Scientist: What surface does this minibinder cover on its target, an Acinetobacter DOPA 4,5-dioxygenase?

The target sequence is MNSRCQSMQYHAHIFFDLEDEQEIICLREHLLHIFPKRIFVGRLLNRAVGPLPKPMFQLEYENVDADYVHQMLSQECLGFSVLIHPILDHEIEAHTTYATWLGVPLELYLDKL

The starting binder is MKLTKEEYKRVVDEFKEDLEEPASLKMELRDVEDDEEYDKILEKLKKALEKLKAKIKKYVEENFGKDVSEEEAKALVNRLFWNQVQKKLEEQ

Predicted structure:
């Protein structure tokens, strides 16, 4: 296993529409319950922030947890757009070339990176 | 720039107390409900990390004689910061 890959950090953004806020609150609480403590789960942001075009909450985790997190997101976030990206020096490439989308991809405000 | 294991450990030891404030601010962001307070805490965190980046860059250059780019300093402070946040997450 490549040790450089194991040290890589990821963010995942689970986007939602405000009419689905109650469902997203429950989803976030469920993820908090099932994920190990080392996985950071941010609060809901009920507005667009920076490059992120819709309300969302985010996860922050290490590459060692990536397969587990990404599998759980694919199972638990059906019906929501999810952006998964590594943390890289080149932020535009991180959010485009190296990003993965679950559900419907969204257009990011790349000029805000 | 590559740090040896021993050099990296010295950086960790030198800055672990300095990393306490940024890590605590990151943990606060999870629970703050007010958007204005969230933005204030986030800005404070960004400023703290920028100051720490500069201190770490200077420390490495002066103590190990290595030239450190802004990108390398950012990567190093982000790693140290995240490790400290991980530590606080485990303490809950």
């Amino acid at each position: 296993m490549n040790s450089r890959c194991q040290s890589m950090q990821y963010h995942a953004h689970i986007f939602f529409d405000l009419e689905d806020e109650q469902e997203i609150i429950c989803l976030r609480e469920h993820l908090l319950h099932i994920f190990p403590k080392r996985i950071f789960v941010g609060r809901l942001l009920n507005r667009a922030v920076g490059p992120l075009p819709k309300p969302m909450f985010q996860l922050e985790y290490e590459n060692v947890d990536a397969d587990y997190v990404h599998q759980m997101l694919s199972q638990e976030c059906l019906g929501f757009s999810v952006l998964i990206h590594p943390i890289l020096d080149h932020e535009i490439e991180a959010h485009t070339t190296y990003a993965t989308w679950l559900g419907v991809p969204l257009e990011l405000y790349l000029d805000k990176l | 720039m590559k740090l040896t294991k021993e050099e990296y450990k010295r950086v960790v030891d030198e800055f672990k107390e300095d990393l306490e404030e940024p890590a605590s601010l990151k943990m606060e962001l999870r629970d703050v409900e007010d958007d204005e307070e969230y933005d204030k805490i986030l800005e404070k965190l960004k400023k703290a990390l920028e100051k720490l980046k500069a201190k770490i860059k200077k420390y490495v250059e002066e103590n190990f004689g290595k030239d450190v780019s802004e990108e390398e300093a950012k990567a190093l402070v982000n790693r140290l910061f995240w490790n400290q946040v991980q530590k606080k997450l485990e303490e809950q």

Colleague: It covers strand residues Gln9, Glu60 and Glu62 and loops bearing Phe40, Arg43 and Arg47. The binder's Trp82 rests on Phe40 and the strands, its Lys26 pairs with Glu60, and its Asp35 with both arginines. Nothing here is measured: the structures and all effects on binding are a model's predictions.

Scientist: The first trial changes the binder's glutamate 71 to glycine. What happens?

Colleague: It comes out ahead in the prediction and becomes the working design. Either residue, in helix 3, only grazes the target's Asp89. Removing a negative charge near that acid may help, though no new contact explains the gain.

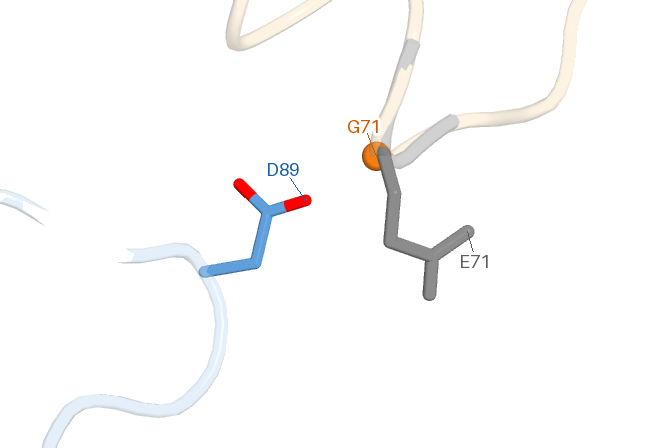
Glutamate 71 to glycine beside Asp89, with the old side chain gray, the new orange and target residues blue. The close-ups each come from a single predicted structure, whose polar contacts are dashed; some don't hold up in repeat predictions, and the text doesn't count them.

Scientist: What about threonine 4 to serine, aspartate 34 to serine, alanine 75 to leucine and asparagine 78 to histidine?

Colleague: The prediction puts them ahead, so all four carry forward. Two previously idle helix 3 positions now reach the target: Leu75 lies against its hydrophobic Ile87 and Leu88, while His78 touches Ile87 and hydrogen-bonds to Gln9. The serines add no contacts. Covering that greasy patch is the likely benefit, but no mutation is isolated.

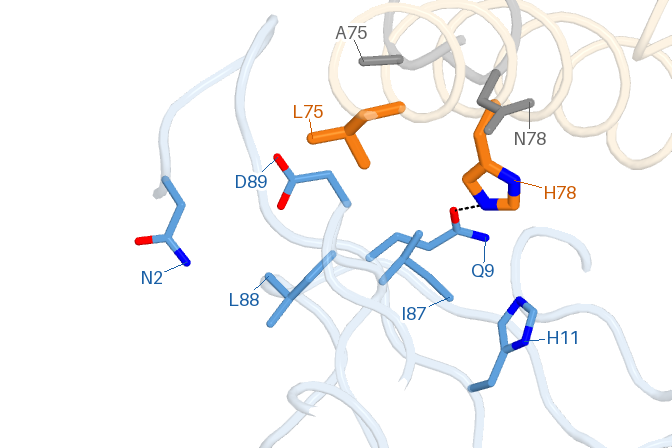
Alanine 75 to leucine and asparagine 78 to histidine, with the target's Gln9, Ile87 and Leu88.

Scientist: And valine 32 to alanine, leucine 52 to isoleucine and glutamate 91 to alanine?

Colleague: They come out about level, so the working design stays. Binder loop residue 32 bonds to the target's Arg43 through the backbone, which alanine preserves. The other two have no lasting target contact.

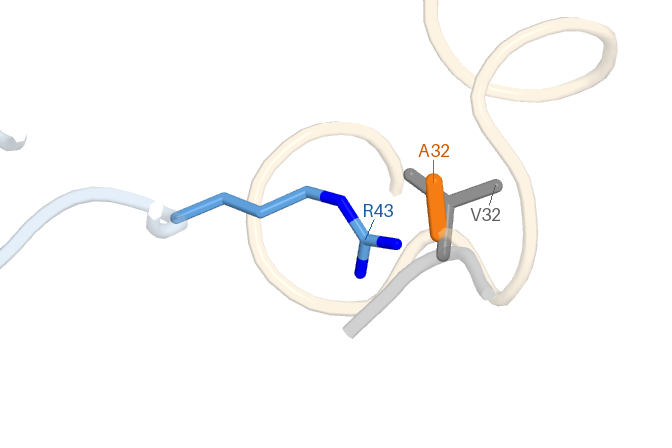
Valine 32 to alanine beside the target's Arg43.

Scientist: Suppose we change leucine 3 to alanine, aspartate 35 to glutamate and glutamine 92 to asparagine.

Colleague: That falls behind in the prediction and is dropped. The binder's Asp35 forms salt bridges with the target's Arg43 and Arg47, whereas glutamate holds only Arg47. Position 3 stays clear of the target, and 92 keeps its backbone bond to the target's Lys37.

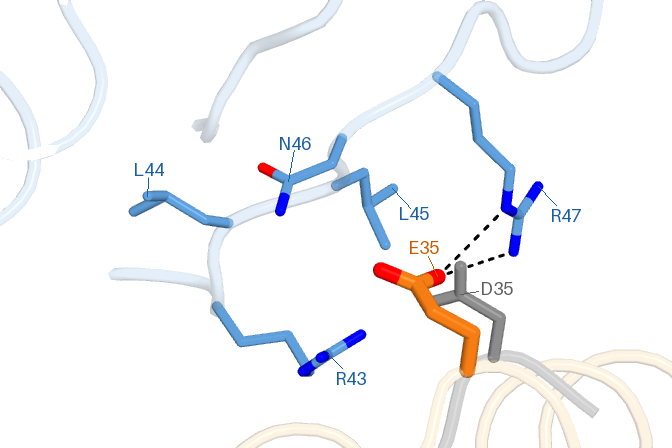
Aspartate 35 to glutamate, with the target's Arg43 and Arg47.

Scientist: What does aspartate 35 to glutamate do alone?

Colleague: It too comes out behind in the prediction, so this mutation suffices for a loss. The Arg43 bridge and the packing against Arg47 disappear again. The charge is unchanged, so the extra carbon presumably misplaces the carboxylate for serving both target arginines.

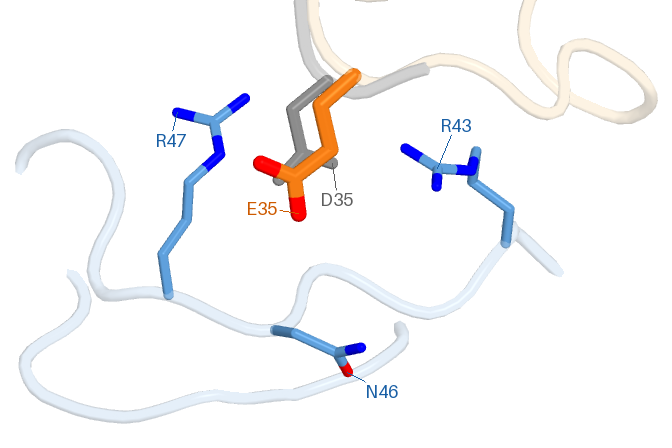
Aspartate 35 to glutamate alone, near the target's Arg43 and Arg47.

Scientist: How does tyrosine 8 to phenylalanine fare?

Colleague: The prediction is about even, and tyrosine stays. Neither ring, in helix 1, holds a steady target contact here, so the hydroxyl seems dispensable.

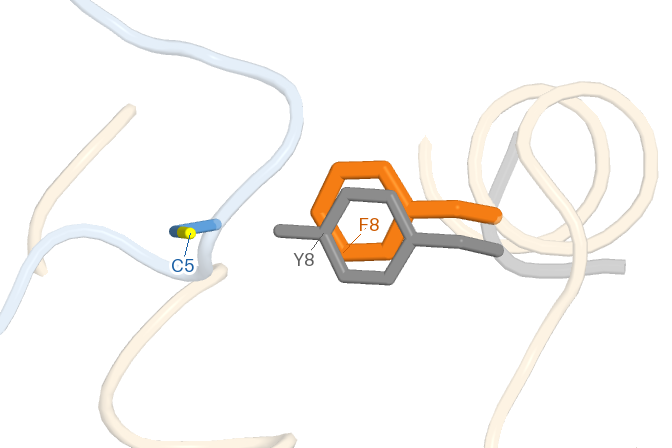
Tyrosine 8 to phenylalanine, with the target's Cys5.

Scientist: Take leucine 75 to tryptophan, histidine 78 to methionine and arginine 79 to lysine.

Colleague: In the prediction they land behind, and we discard them. All three positions let go of the target: 75 loses Ile87 and Leu88, 78 loses Gln9 and Ile87, and 79 loses Glu62 and the Ser7 backbone. Tryptophan may be too bulky, and lysine lacks arginine's broad hydrogen-bonding tip, but the blame cannot be divided.

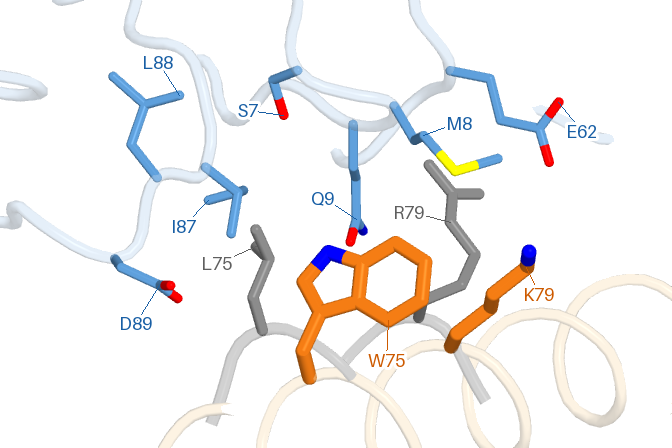
Arginine 79 to lysine and leucine 75 to tryptophan, with the target's Ser7, Glu62, Ile87 and Leu88.

Scientist: And leucine 52 to isoleucine by itself?

Colleague: It comes out level, and leucine remains. This helix 2 position contacts the target in neither form.

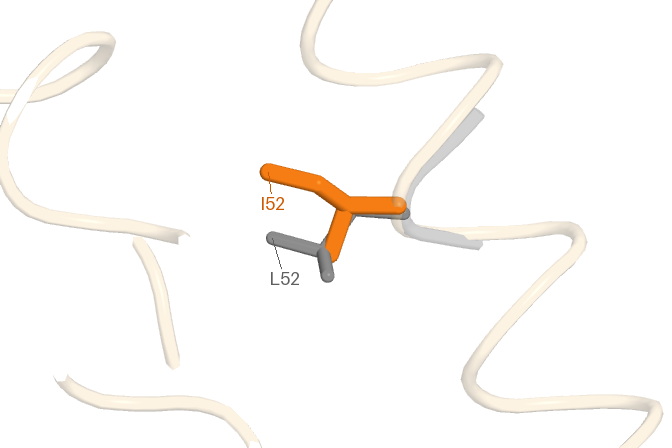
Leucine 52 to isoleucine, with no target residue close enough to draw.

Scientist: What of leucine 49 to lysine, phenylalanine 81 to valine and glutamine 92 to glutamate?

Colleague: These come out ahead in the prediction and give a new working design. The contacts offer little explanation: 49 and 81 remain off the interface, and 92 keeps its backbone bond to the target's Lys37, though a negative charge might suit that basic neighbor. Elsewhere, the binder's Val32 settles against Arg43, its Arg79 trades Glu62 for the Cys5 backbone, and its Glu72 approaches the like-charged Asp89.

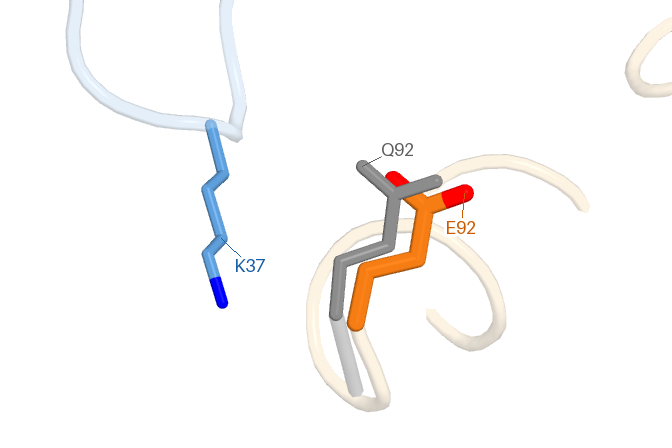
Glutamine 92 to glutamate beside the target's Lys37.

Scientist: Consider lysine 26 to glutamate, leucine 29 to methionine, glutamate 72 to lysine and lysine 74 to glutamine.

Colleague: The prediction puts that far behind, so none is kept. Binder position 26 loses the target's Phe40 and Glu60, plausibly because an acid now faces an acid. At 74, a salt bridge with the target's Glu91 becomes a hydrogen bond, and 29 no longer grazes Arg43. Lys72 does touch Asp89, without rescuing the set.

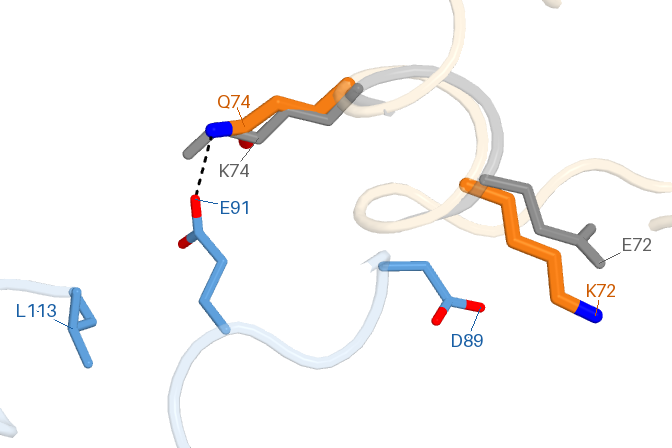
Lysine 74 to glutamine and glutamate 72 to lysine, with the target's Glu91 and Asp89.

Scientist: Does lysine 5 to asparagine matter?

Colleague: It finishes about even, and lysine stays. Lysine brushes the target's Asn2 and asparagine its Ser3 and Gln6, suggesting a tolerant edge of the interface.

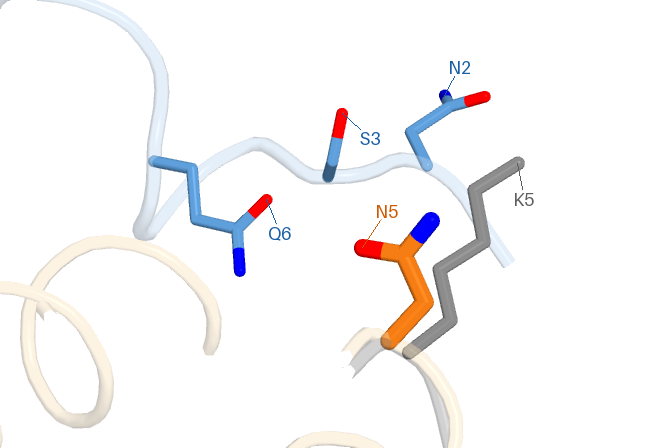
Lysine 5 to asparagine near the target's Asn2, Ser3 and Gln6.

Scientist: How about valine 32 to glutamine, glutamine 86 to serine and glutamate 92 to tryptophan?

Colleague: They slip behind in the prediction and are set aside. The binder's Gln86 lies against the target's Arg4 and Arg38 and bonds to the Arg38 backbone; serine, probably too short, loses all that. Positions 32 and 92 keep their backbone bonds, although 32 stops packing against Arg43.

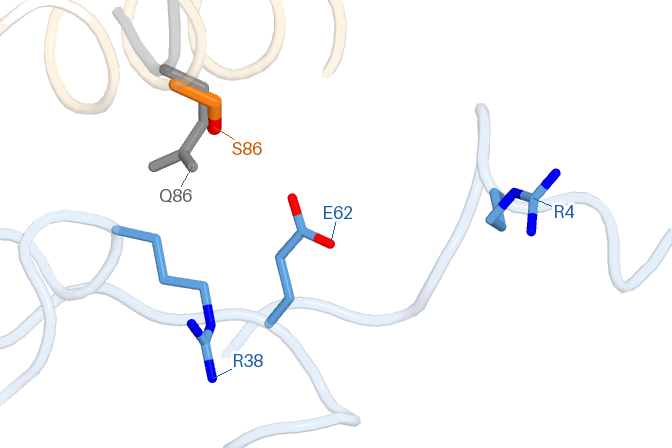
Glutamine 86 to serine, with the target's Arg4, Arg38 and Glu62.

Scientist: And lysine 5 to glutamate, asparagine 83 to aspartate and glutamate 90 to alanine?

Colleague: The prediction is level, leaving the working design unchanged. Binder position 83 turns a hydrogen bond with the target's Arg4 into a salt bridge, but brings negative charge near Glu62, so the effects may cancel. The other two are peripheral.

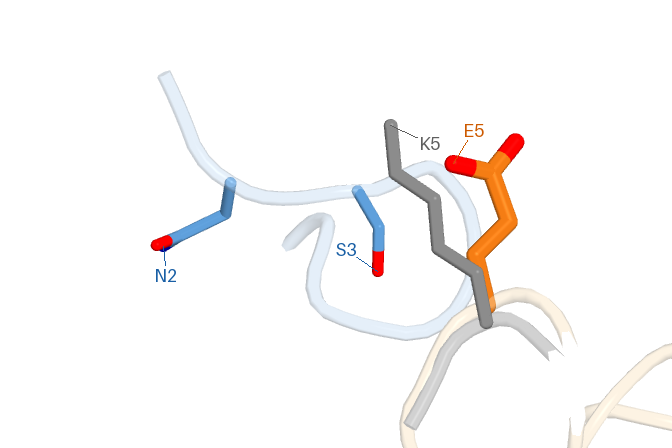
Lysine 5 to glutamate near the target's Asn2 and Ser3.

Scientist: What follows from leucine 3 to valine, arginine 79 to leucine and leucine 89 to isoleucine?

Colleague: That trial comes out behind in the prediction and is dropped. Position 3 stays clear of the target, but leucine at 79 cannot replace arginine's side-chain bond to the Cys5 backbone. Position 89 shifts from the target's Phe40 to Lys37, so isoleucine's branching may suit the ring less well.

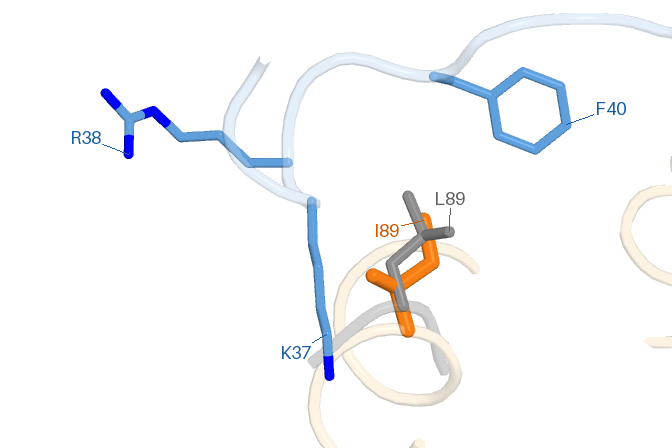
Leucine 89 to isoleucine, with the target's Lys37, Arg38 and Phe40.

Scientist: What about glutamate 72 to glutamine?

Colleague: It comes out even, and glutamate stays. Glutamine rests against the target's Asp89 without the like charge, so that repulsion apparently costs little.

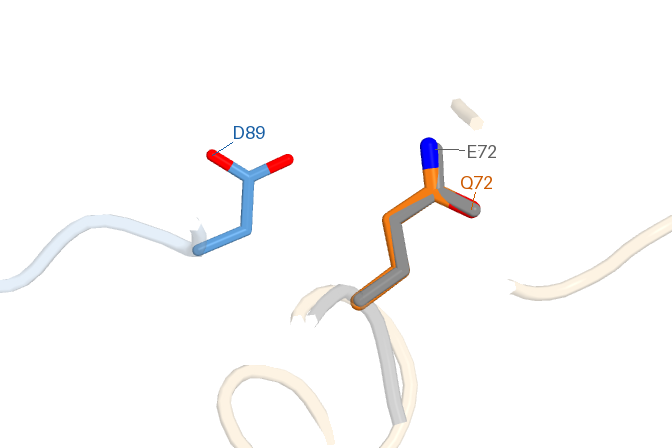
Glutamate 72 to glutamine beside the target's Asp89.

Scientist: Take leucine 75 to valine, arginine 79 to tyrosine, glutamine 86 to tyrosine and glutamate 92 to aspartate.

Colleague: Far behind in the prediction, and none carries forward. The shorter Val75 misses the target's Ile87, Tyr86 loses the Arg38 backbone bond, and Asp92 releases Lys37. Tyr79 swaps the target's Cys5 for Gln6, Ser7 and Gln9, which evidently cannot compensate.

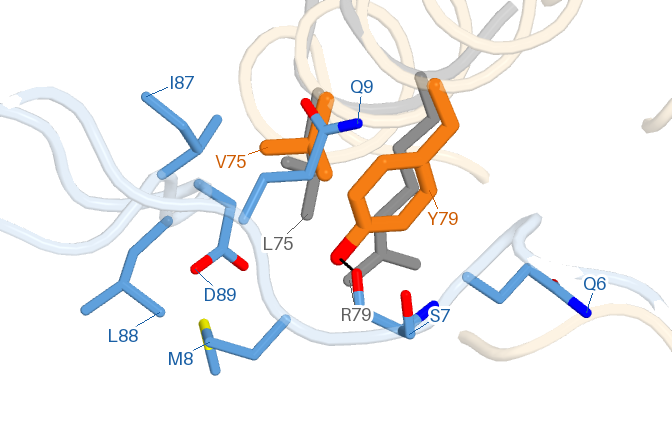
Arginine 79 to tyrosine and leucine 75 to valine, with the target's Gln6, Ser7, Gln9, Ile87 and Leu88.

Scientist: And tyrosine 8 to phenylalanine, leucine 42 to tyrosine, glutamate 72 to alanine and leucine 75 to glutamate?

Colleague: The prediction places them behind, so we keep the working design. The binder's Glu75 bonds to the target's Asp89 backbone, but loses Ile87 and sets acid beside acid, the likeliest cost. Position 8 still touches Cys5, 42 loses a glancing contact with Val49, and Ala72 only skims Asp89.

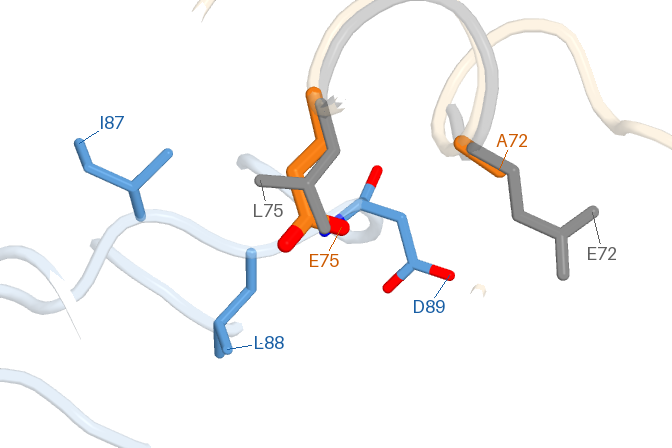
Leucine 75 to glutamate and glutamate 72 to alanine, with the target's Ile87, Leu88 and Asp89.

Scientist: Suppose we change lysine 26 to tyrosine, arginine 30 to isoleucine and valine 32 to glutamate.

Colleague: That comes out far behind in the prediction and is discarded. Tyr26 still meets the target's Phe40 but cannot form a salt bridge with Glu60, and Ile30 largely loses Phe40. Glu32 releases Arg43, while the binder's Asp35 loses Arg47. Neighboring anchors seem to loosen together.

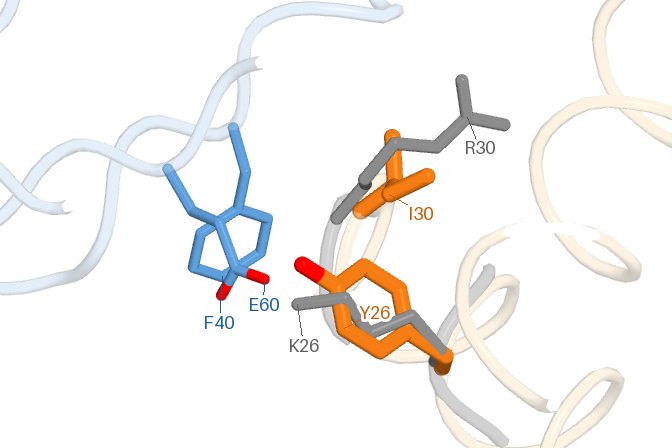
Lysine 26 to tyrosine and arginine 30 to isoleucine near the target's Phe40 and Glu60, with the old binder laid onto the new pose.

Scientist: What about leucine 29 to proline, tyrosine 38 to tryptophan and leucine 75 to isoleucine?

Colleague: They fall far behind in the prediction and are dropped. The binder has no reliable placement, so new contacts cannot be read. Proline may disrupt helix 1, and tryptophan may crowd the spot where tyrosine meets the target's Arg43 and Leu45.

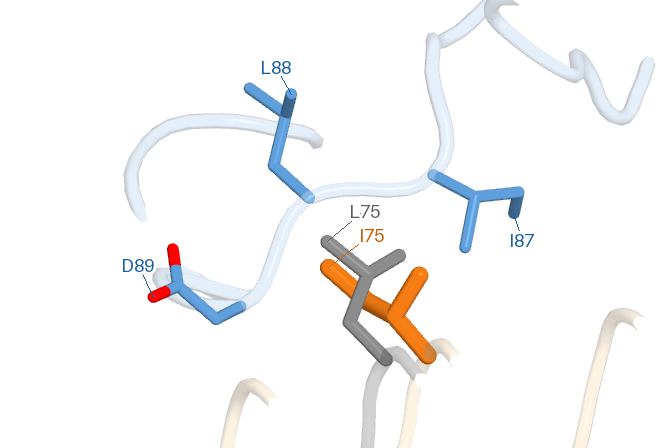
Leucine 75 to isoleucine, with the target's Ile87, Leu88 and Asp89.

Scientist: Which design is best overall?

Colleague: The working design from trial 9, which includes the mutations of trials 1 and 2. It comes out far ahead of the start in the prediction, with a confidently modelled interface.

Its sequence is MKLSKEEYKRVVDEFKEDLEEPASLKMELRDVESDEEYDKILEKLKKAKEKLKAKIKKYVEENFGKDVSEGEAKLLVHRLVWNQVQKKLEEE

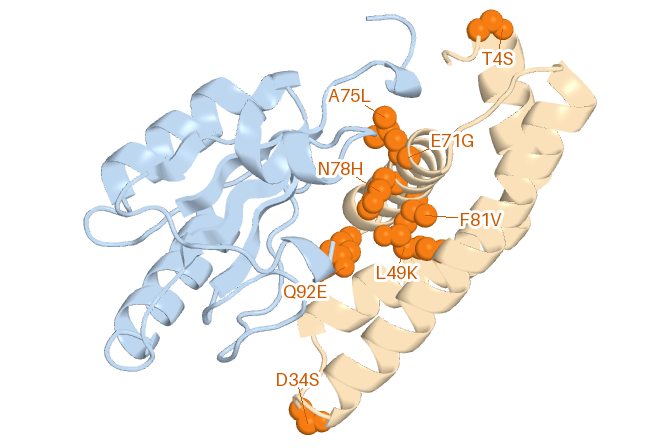
The final complex, with the target pale blue, the binder pale orange and side chains differing from the start as orange spheres.

Scientist: So what does this target want from a binder?

Colleague: The predictions favor covering its Phe40 with the binder's Trp82, Leu89 and the long chains of Lys26 and Arg30. They favor matched charges: lysines at 26 and 74 for the target's Glu60 and Glu91, and Asp35 and Asp39 for its arginine loop, with Tyr38 alongside. Its Ile87 and Leu88 patch suits Leu75, with His78 adjacent, and its exposed backbone suits the long hydrogen-bond donors Arg79 and Gln86.

Most of these preferences are inferred from contacts or grouped mutations; the short acid at 35 is directly isolated. The predictions argue against lengthening that acid, removing the positive charge at 26, shortening 86, putting proline in helix 1, or making 75 bulky, small or acidic.